Student: The target is a glutamine amidotransferase from Gammaproteobacteria: MRHLPSGAPLDGLIIGGGDDIGTEHYESDVRAKVKSDPARDQLEIAWIEHALRQKLPLLGICRGAQLINVVSGGTLHIDIRKMRRRTYNRPGLLPTKQVFLVDGSTLAGICKRKKLRVNSLHHQAIARLGDGLRLVGRDLDDFTQAVESDSGRNIIGVQWHPEYLFYLPAQFALFRWLVGVSR

The starting nanobody, numbered sequentially along its chain, is: QVQLVETGGGLVQAGGSLRLSCAASGSIPDILEMGWFRQAPGKEREFVATITASGKFKYYADSVKGRFTISRDNGKNMVYLQMHSLKPEDTAIYYCAALVVISVSRGSAKWYWGQGTQVTVSS

Structure prediction before any mutation:
Amino acid sequence: MRHLPSGAPLDGLIIGGGDDIGTEHYESDVRAKVKSDPARDQLEIAWIEHALRQKLPLLGICRGAQLINVVSGGTLHIDIRKMRRRTYNRPGLLPTKQVFLVDGSTLAGICKRKKLRVNSLHHQAIARLGDGLRLVGRDLDDFTQAVESDSGRNIIGVQWHPEYLFYLPAQFALFRWLVGVSR
Amino acid sequence: QVQLVETGGGLVQAGGSLRLSCAASGSIPDILEMGWFRQAPGKEREFVATITASGKFKYYADSVKGRFTISRDNGKNMVYLQMHSLKPEDTAIYYCAALVVISVSRGSAKWYWGQGTQVTVSS
């Protein structure tokens, strides 16, 4: 996924769910990962490790949130489709799923909401949280939908795709937040 | 920016073992991952193994899985390739490599290479 253009260099990272990384990735390293998911995973993991070590802002989107969790030592549910009881596993770009945000979280403050409607395109989910992360959003089946730093670092991961919901102020606010903390 | 020096190459019989070492100096905090590539005579340089800066995540070419192990000692800025069950087709110049950040904002990085060390596996 392409980062929203700002016209200025940013010292923050977006790790997307699709084929895009947040800051302009037409470089040779991106092209070199043509082969398989393990090679792409390795490169994105290396960038996340760099961001964590250098204390750079991070926004993880969908698969990107899962990778931030894994790099931090957490785990994933491999397939949640048989675990859902109150929500559907049907993928869609429309904001038909509910996510409940934790009061007092950075994410809730950014979105100015206690509840969001989001899209859903996933069947894997964060299971055990990695070190330094806290759960800040859940769906009706109590699957983790959002995480953030538990220590005030500029790290947010969301399981949905806010880039397709840019016309909704709460979703666009995530990207405004990232730009603001990356300056 | 980054200097890489390989040691440990040599001649070994098929079925034998070798351990390659790579010392890194320079812009260490900018290294995303380090690894090993190899080039046999008349062939293109090919991927062997990489390890992330923390040492926690490793990736191997299919041709060496189960036989080679990559590791690192971050206190000494060293990366190792332990090679077991060597075959004549493993004969090549082995290059230590480091993927180093060029620009965070542009998401770009570049591979830097050592001079290489010869590994020869006789049958």

Tutor: All the complexes here are computer models, and the binding outcomes are predicted from them rather than measured.

Student: What does S108E, in the binder's CDR3, do?

Tutor: It is predicted to boost binding, and this mutant becomes the current lead. Both serine and glutamate only graze target W47, so that contact doesn't explain the gain. Elsewhere, binder F57 trades target V70 for E49, and binder Y59 picks up target H25.

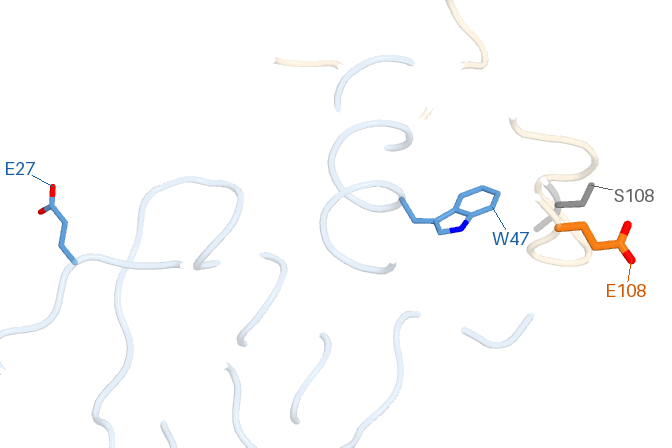
S108E with target E27 and W47, showing the old side chain in gray, the new one in orange and the target's residues in blue. Throughout, dashed lines are the polar contacts of just the one model drawn; the text goes by what most predictions agree on, which may be fewer bonds.

Student: And S54K, in CDR2?

Tutor: It scores far below the current lead. Serine hydrogen bonds to target E49 through both backbone and side chain, while the lysine mutant cannot be placed reliably. Lysine might seem a good partner for glutamate, but it is probably too long to preserve that close arrangement.

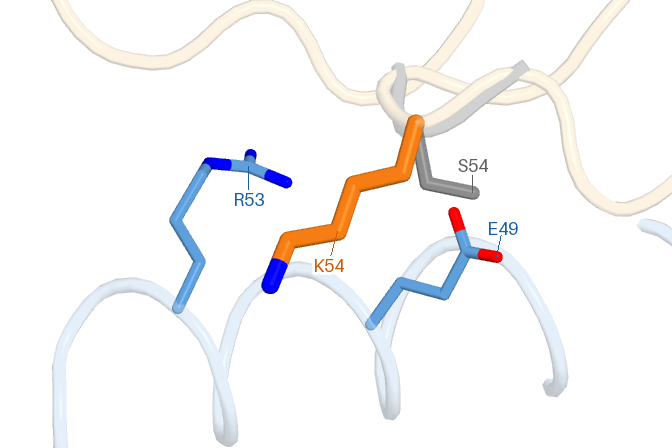
S54K laid onto the earlier design's pose, with target E49 and R53.

Student: How does V101L fare in CDR3?

Tutor: The calculation strongly disfavors it. Valine rests against the rings of target W47 and H50, and with leucine no convincing complex emerges. Both are hydrophobic, so the likely issue is shape: leucine is longer and branches farther from the backbone.

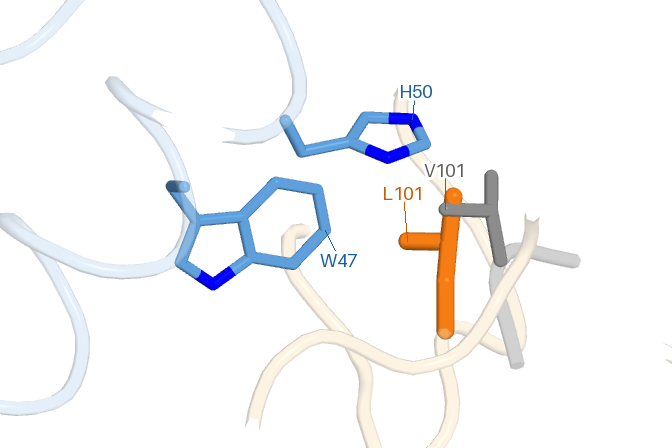
V101L beside target W47 and H50.

Student: What about L32M, in CDR1?

Tutor: That mutant is inferior by the score. Methionine meets the same target residues as leucine, A46, W47 and H50, and binder S105 gains contact with target P9. With the partners unchanged, one can only suggest that branched leucine fills this patch better than a more flexible chain.

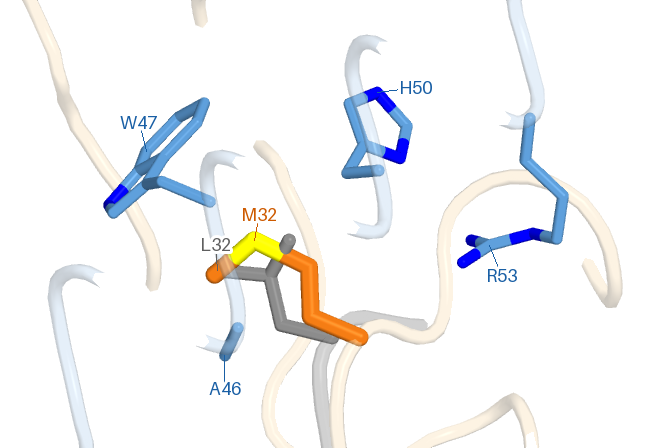
L32M among target A46, W47, H50 and R53.

Student: What happens with V104L, in CDR3?

Tutor: It is predicted to diminish binding. Valine nestles against target D11, L13 and L56, whereas leucine keeps only L56, though binder T52 gains target A46. The larger side chain reaches fewer partners, which suggests that it cannot settle where valine does.

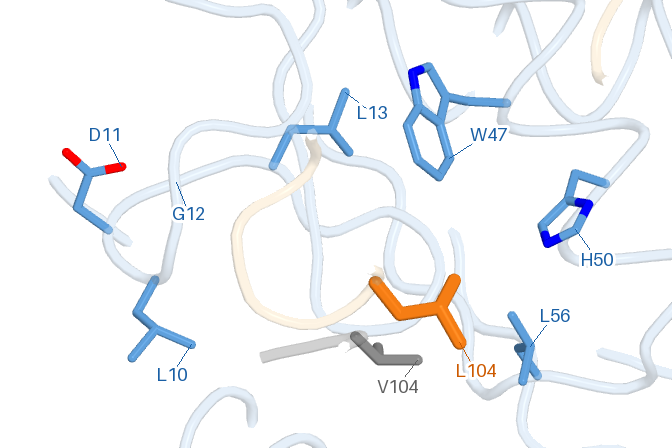
V104L with nearby target residues, including D11, L13 and L56.

Student: Back at binder position 101, how does V101H do?

Tutor: It scores far below the current lead. Valine's contacts with target W47 and H50 give way to an uncertain binding mode. Histidine and leucine differ in polarity but are both larger than valine, so limited room is a plausible explanation for both results.

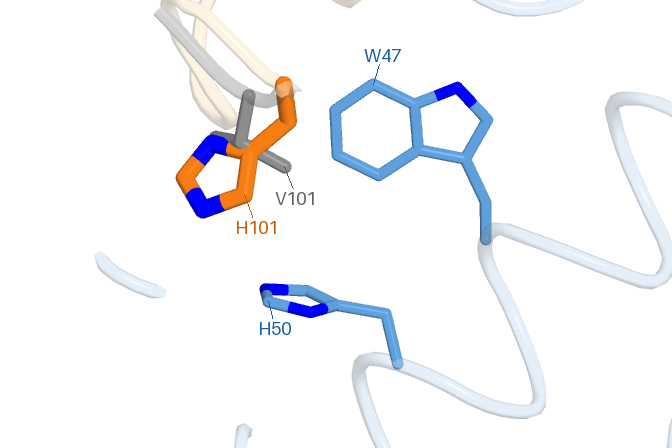
V101H next to target W47 and H50.

Student: And F57I, in CDR2?

Tutor: It is heavily disfavored by the calculation. Phenylalanine lies across target I45, E49 and V71, and the isoleucine mutant has no dependable placement. A broad, flat ring probably spans this surface in a way that a smaller, branched side chain cannot.

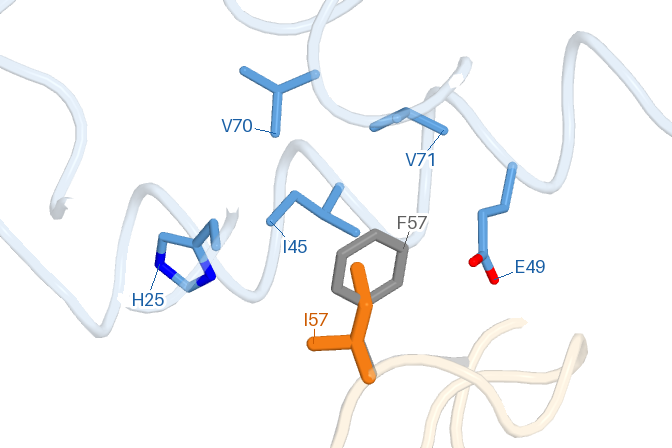
F57I overlaid on the earlier design's pose, with target H25, I45, E49, V70 and V71.

Student: What comes of G107E, in CDR3?

Tutor: Binding is predicted to diminish sharply. Glycine makes only glancing contact with target M1 and W47, and with glutamate the model settles on no clear complex. The mutation may push a negative charge into largely nonpolar surroundings, where shedding water is costly.

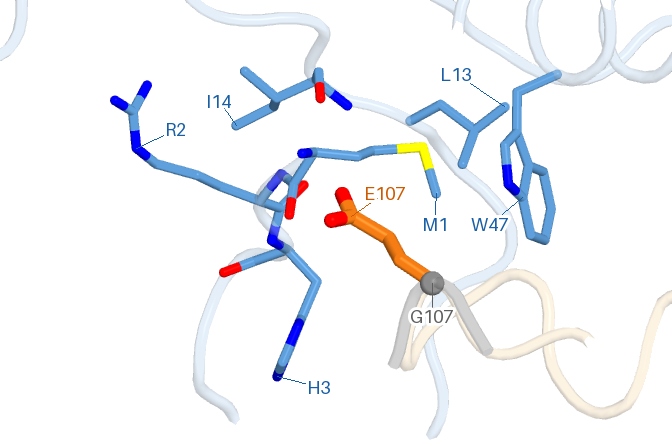
G107E laid onto the earlier design's pose, with target residues including M1, H3, L13 and W47.

Student: How about E33D, in CDR1?

Tutor: It is far inferior by the score. Glutamate lies against target Q42 and hydrogen bonds to it, while aspartate, one carbon shorter, only brushes Q42 and A46. The lost bond need not be the cause: the shorter side chain may hold its charge near the interface without a partner.

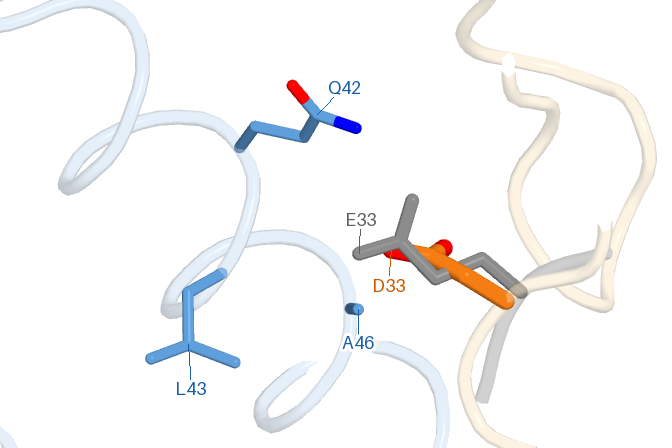
E33D near target Q42, L43 and A46.

Student: What does T50V do in CDR2?

Tutor: The calculation disfavors it by a wide margin. Threonine hydrogen bonds to target Q42, and the valine mutant yields no trustworthy arrangement. Valine is nearly the same shape, with a methyl replacing the hydroxyl, so the hydroxyl is probably what matters.

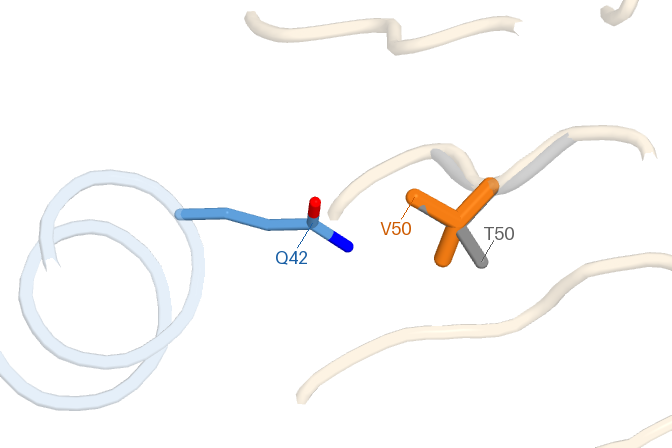
T50V superimposed on the earlier design's pose, with target Q42.

Student: And Y59F, also in CDR2?

Tutor: It scores above the current lead and replaces it, so we now carry S108E+Y59F. Phenylalanine keeps tyrosine's contacts with target H25 and Q42 and adds I45, while binder F57 loses target E49. Removing the hydroxyl may let the ring sit more snugly against nonpolar I45.

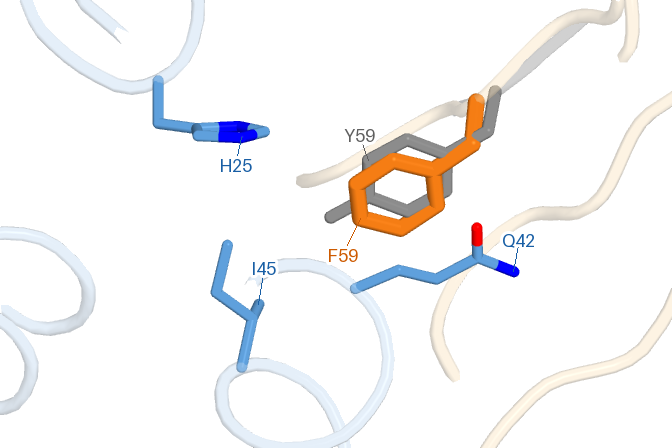
Y59F with target H25, Q42 and I45.

Student: What is the effect of A109S, in CDR3?

Tutor: It scores about level with the current lead and is not kept. Alanine skims target W47, and serine skims both L43 and W47. Neither engages closely, so the added hydroxyl seems to have little to do.

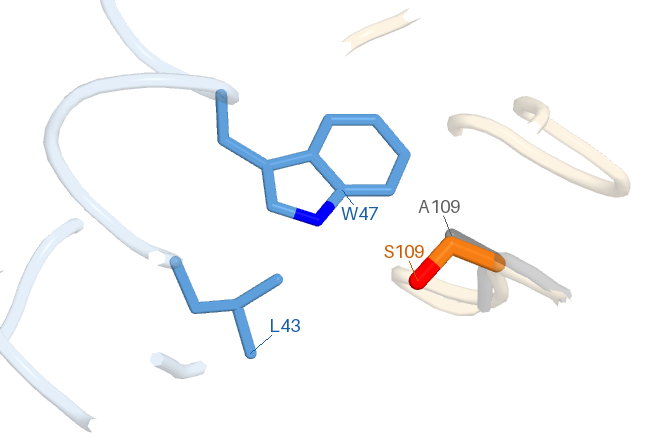
A109S beside target L43 and W47.

Student: How does R106P fare in the same loop?

Tutor: It is predicted to diminish binding. Arginine lightly touches target H3, while proline has no consistent contact. Binder F57 regains target E49, and binder S105 adds a hydrogen bond to the backbone of target L10, so the contacts don't readily explain the drop. Proline may constrain the loop unfavorably.

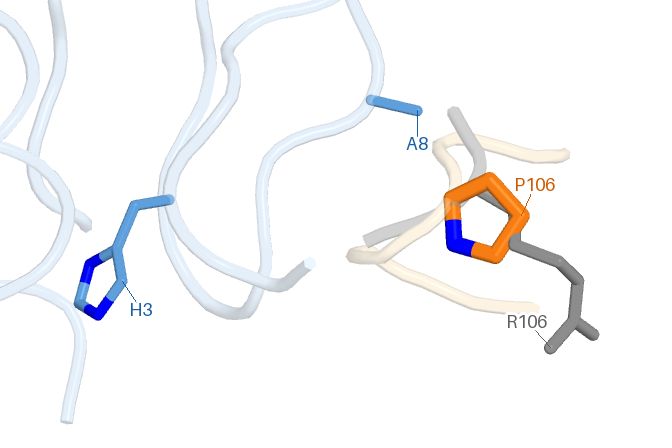
R106P near target H3 and A8.

Student: What about G107M, next door?

Tutor: The calculation has no real preference, so glycine stays. Glycine is only just in contact with target M1, H3 and W47, whereas methionine sits firmly against H3, L13, I15 and W47. There is apparently room for a side chain, which supports charge as the trouble with G107E, but the extra contact brings no predicted benefit.

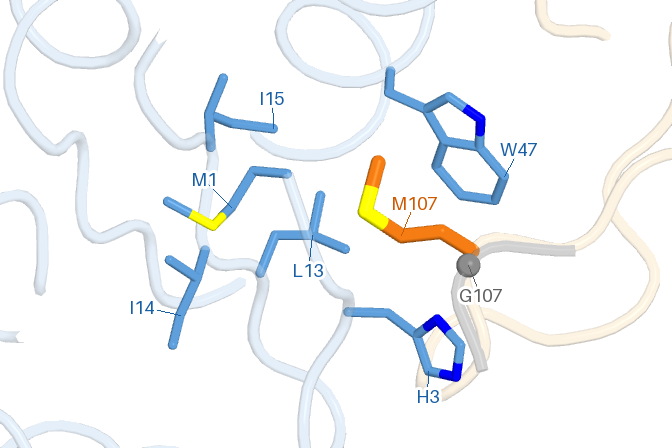
G107M among target M1, H3, L13, I14, I15 and W47.

Student: Returning to CDR1, what does E33S do?

Tutor: Predicted binding is essentially unchanged, and the current lead stands. Serine gives up glutamate's hydrogen bond and packing with target Q42, leaving a faint contact with A46. That bond therefore looks dispensable, and aspartate's penalty may come from a misplaced charge. The comparison is imperfect, because E33D precedes Y59F.

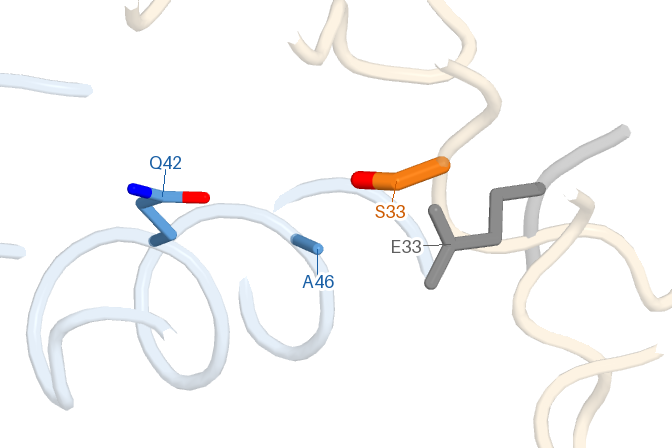
E33S with target Q42 and A46.

Student: And K56R, in CDR2?

Tutor: It is comparable by the score and is not carried forward. Lysine and arginine both hydrogen bond to the backbone of target V71, and in the mutant binder F57 also recovers target E49. Either long, positive donor seems able to serve.

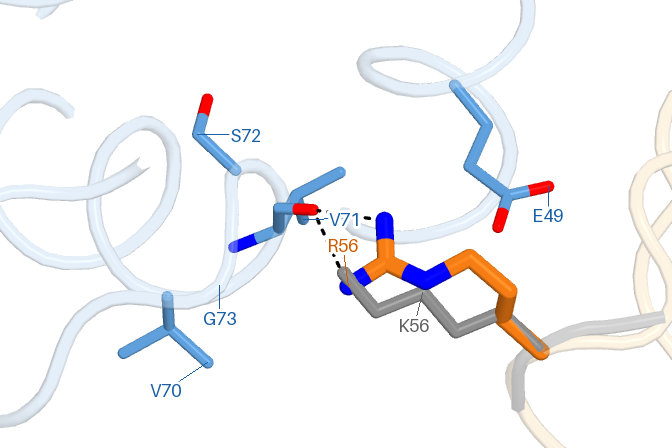
K56R alongside target E49, V70, V71, S72 and G73.

Student: What happens with P29D, in CDR1?

Tutor: It scores about the same as the current lead, which stays in place. Proline and aspartate both make only marginal contact with target H50, R53 and Q54. Aspartate could in principle pair with that arginine, but no salt bridge appears in the model.

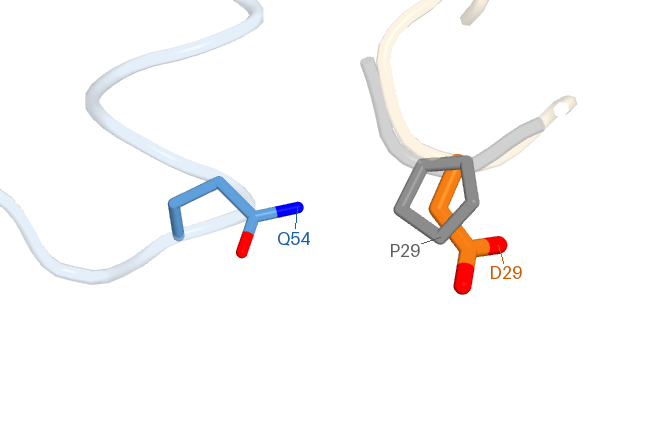
P29D beside target Q54.

Student: Which design comes out best overall?

Tutor: S108E+Y59F, which scores far above the starting nanobody and has an interface predicted with moderate confidence. Its sequence is: QVQLVETGGGLVQAGGSLRLSCAASGSIPDILEMGWFRQAPGKEREFVATITASGKFKFYADSVKGRFTISRDNGKNMVYLQMHSLKPEDTAIYYCAALVVISVSRGEAKWYWGQGTQVTVSS

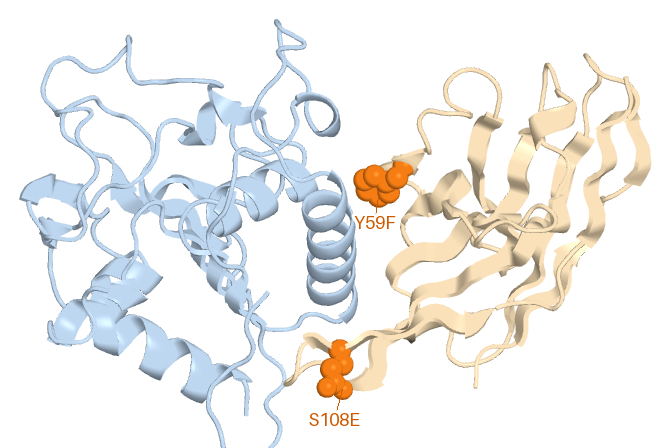
The whole final complex, with the target in pale blue, the binder in pale orange and the side chains changed by S108E+Y59F as orange spheres.

Student: So what does this target want from a binder?

Tutor: The predictions favor closely fitted nonpolar side chains along the target helix bearing I45, A46, W47 and H50, and on the neighboring L13 and L56. On the binder, that means leucine at 32, compact valines at 101 and 104, and phenylalanines at 57 and 59. They also favor small hydroxyl residues for hydrogen bonding: binder T50 to target Q42, and binder S54 to target E49. Binder T52, S105 and the backbone of I31 make modeled contacts too, though no mutant tests them.

Glutamate is favored at binder position 108, for unclear reasons, and lysine or arginine suits 56. Positions 29 and 109 tolerate the changes tried, as 33 tolerates serine and 107 methionine. The predictions argue against enlarging either valine, replacing the ring at 57 with isoleucine or removing the hydroxyl at 50, and against methionine at 32, aspartate at 33, lysine at 54, proline at 106 and glutamate at 107.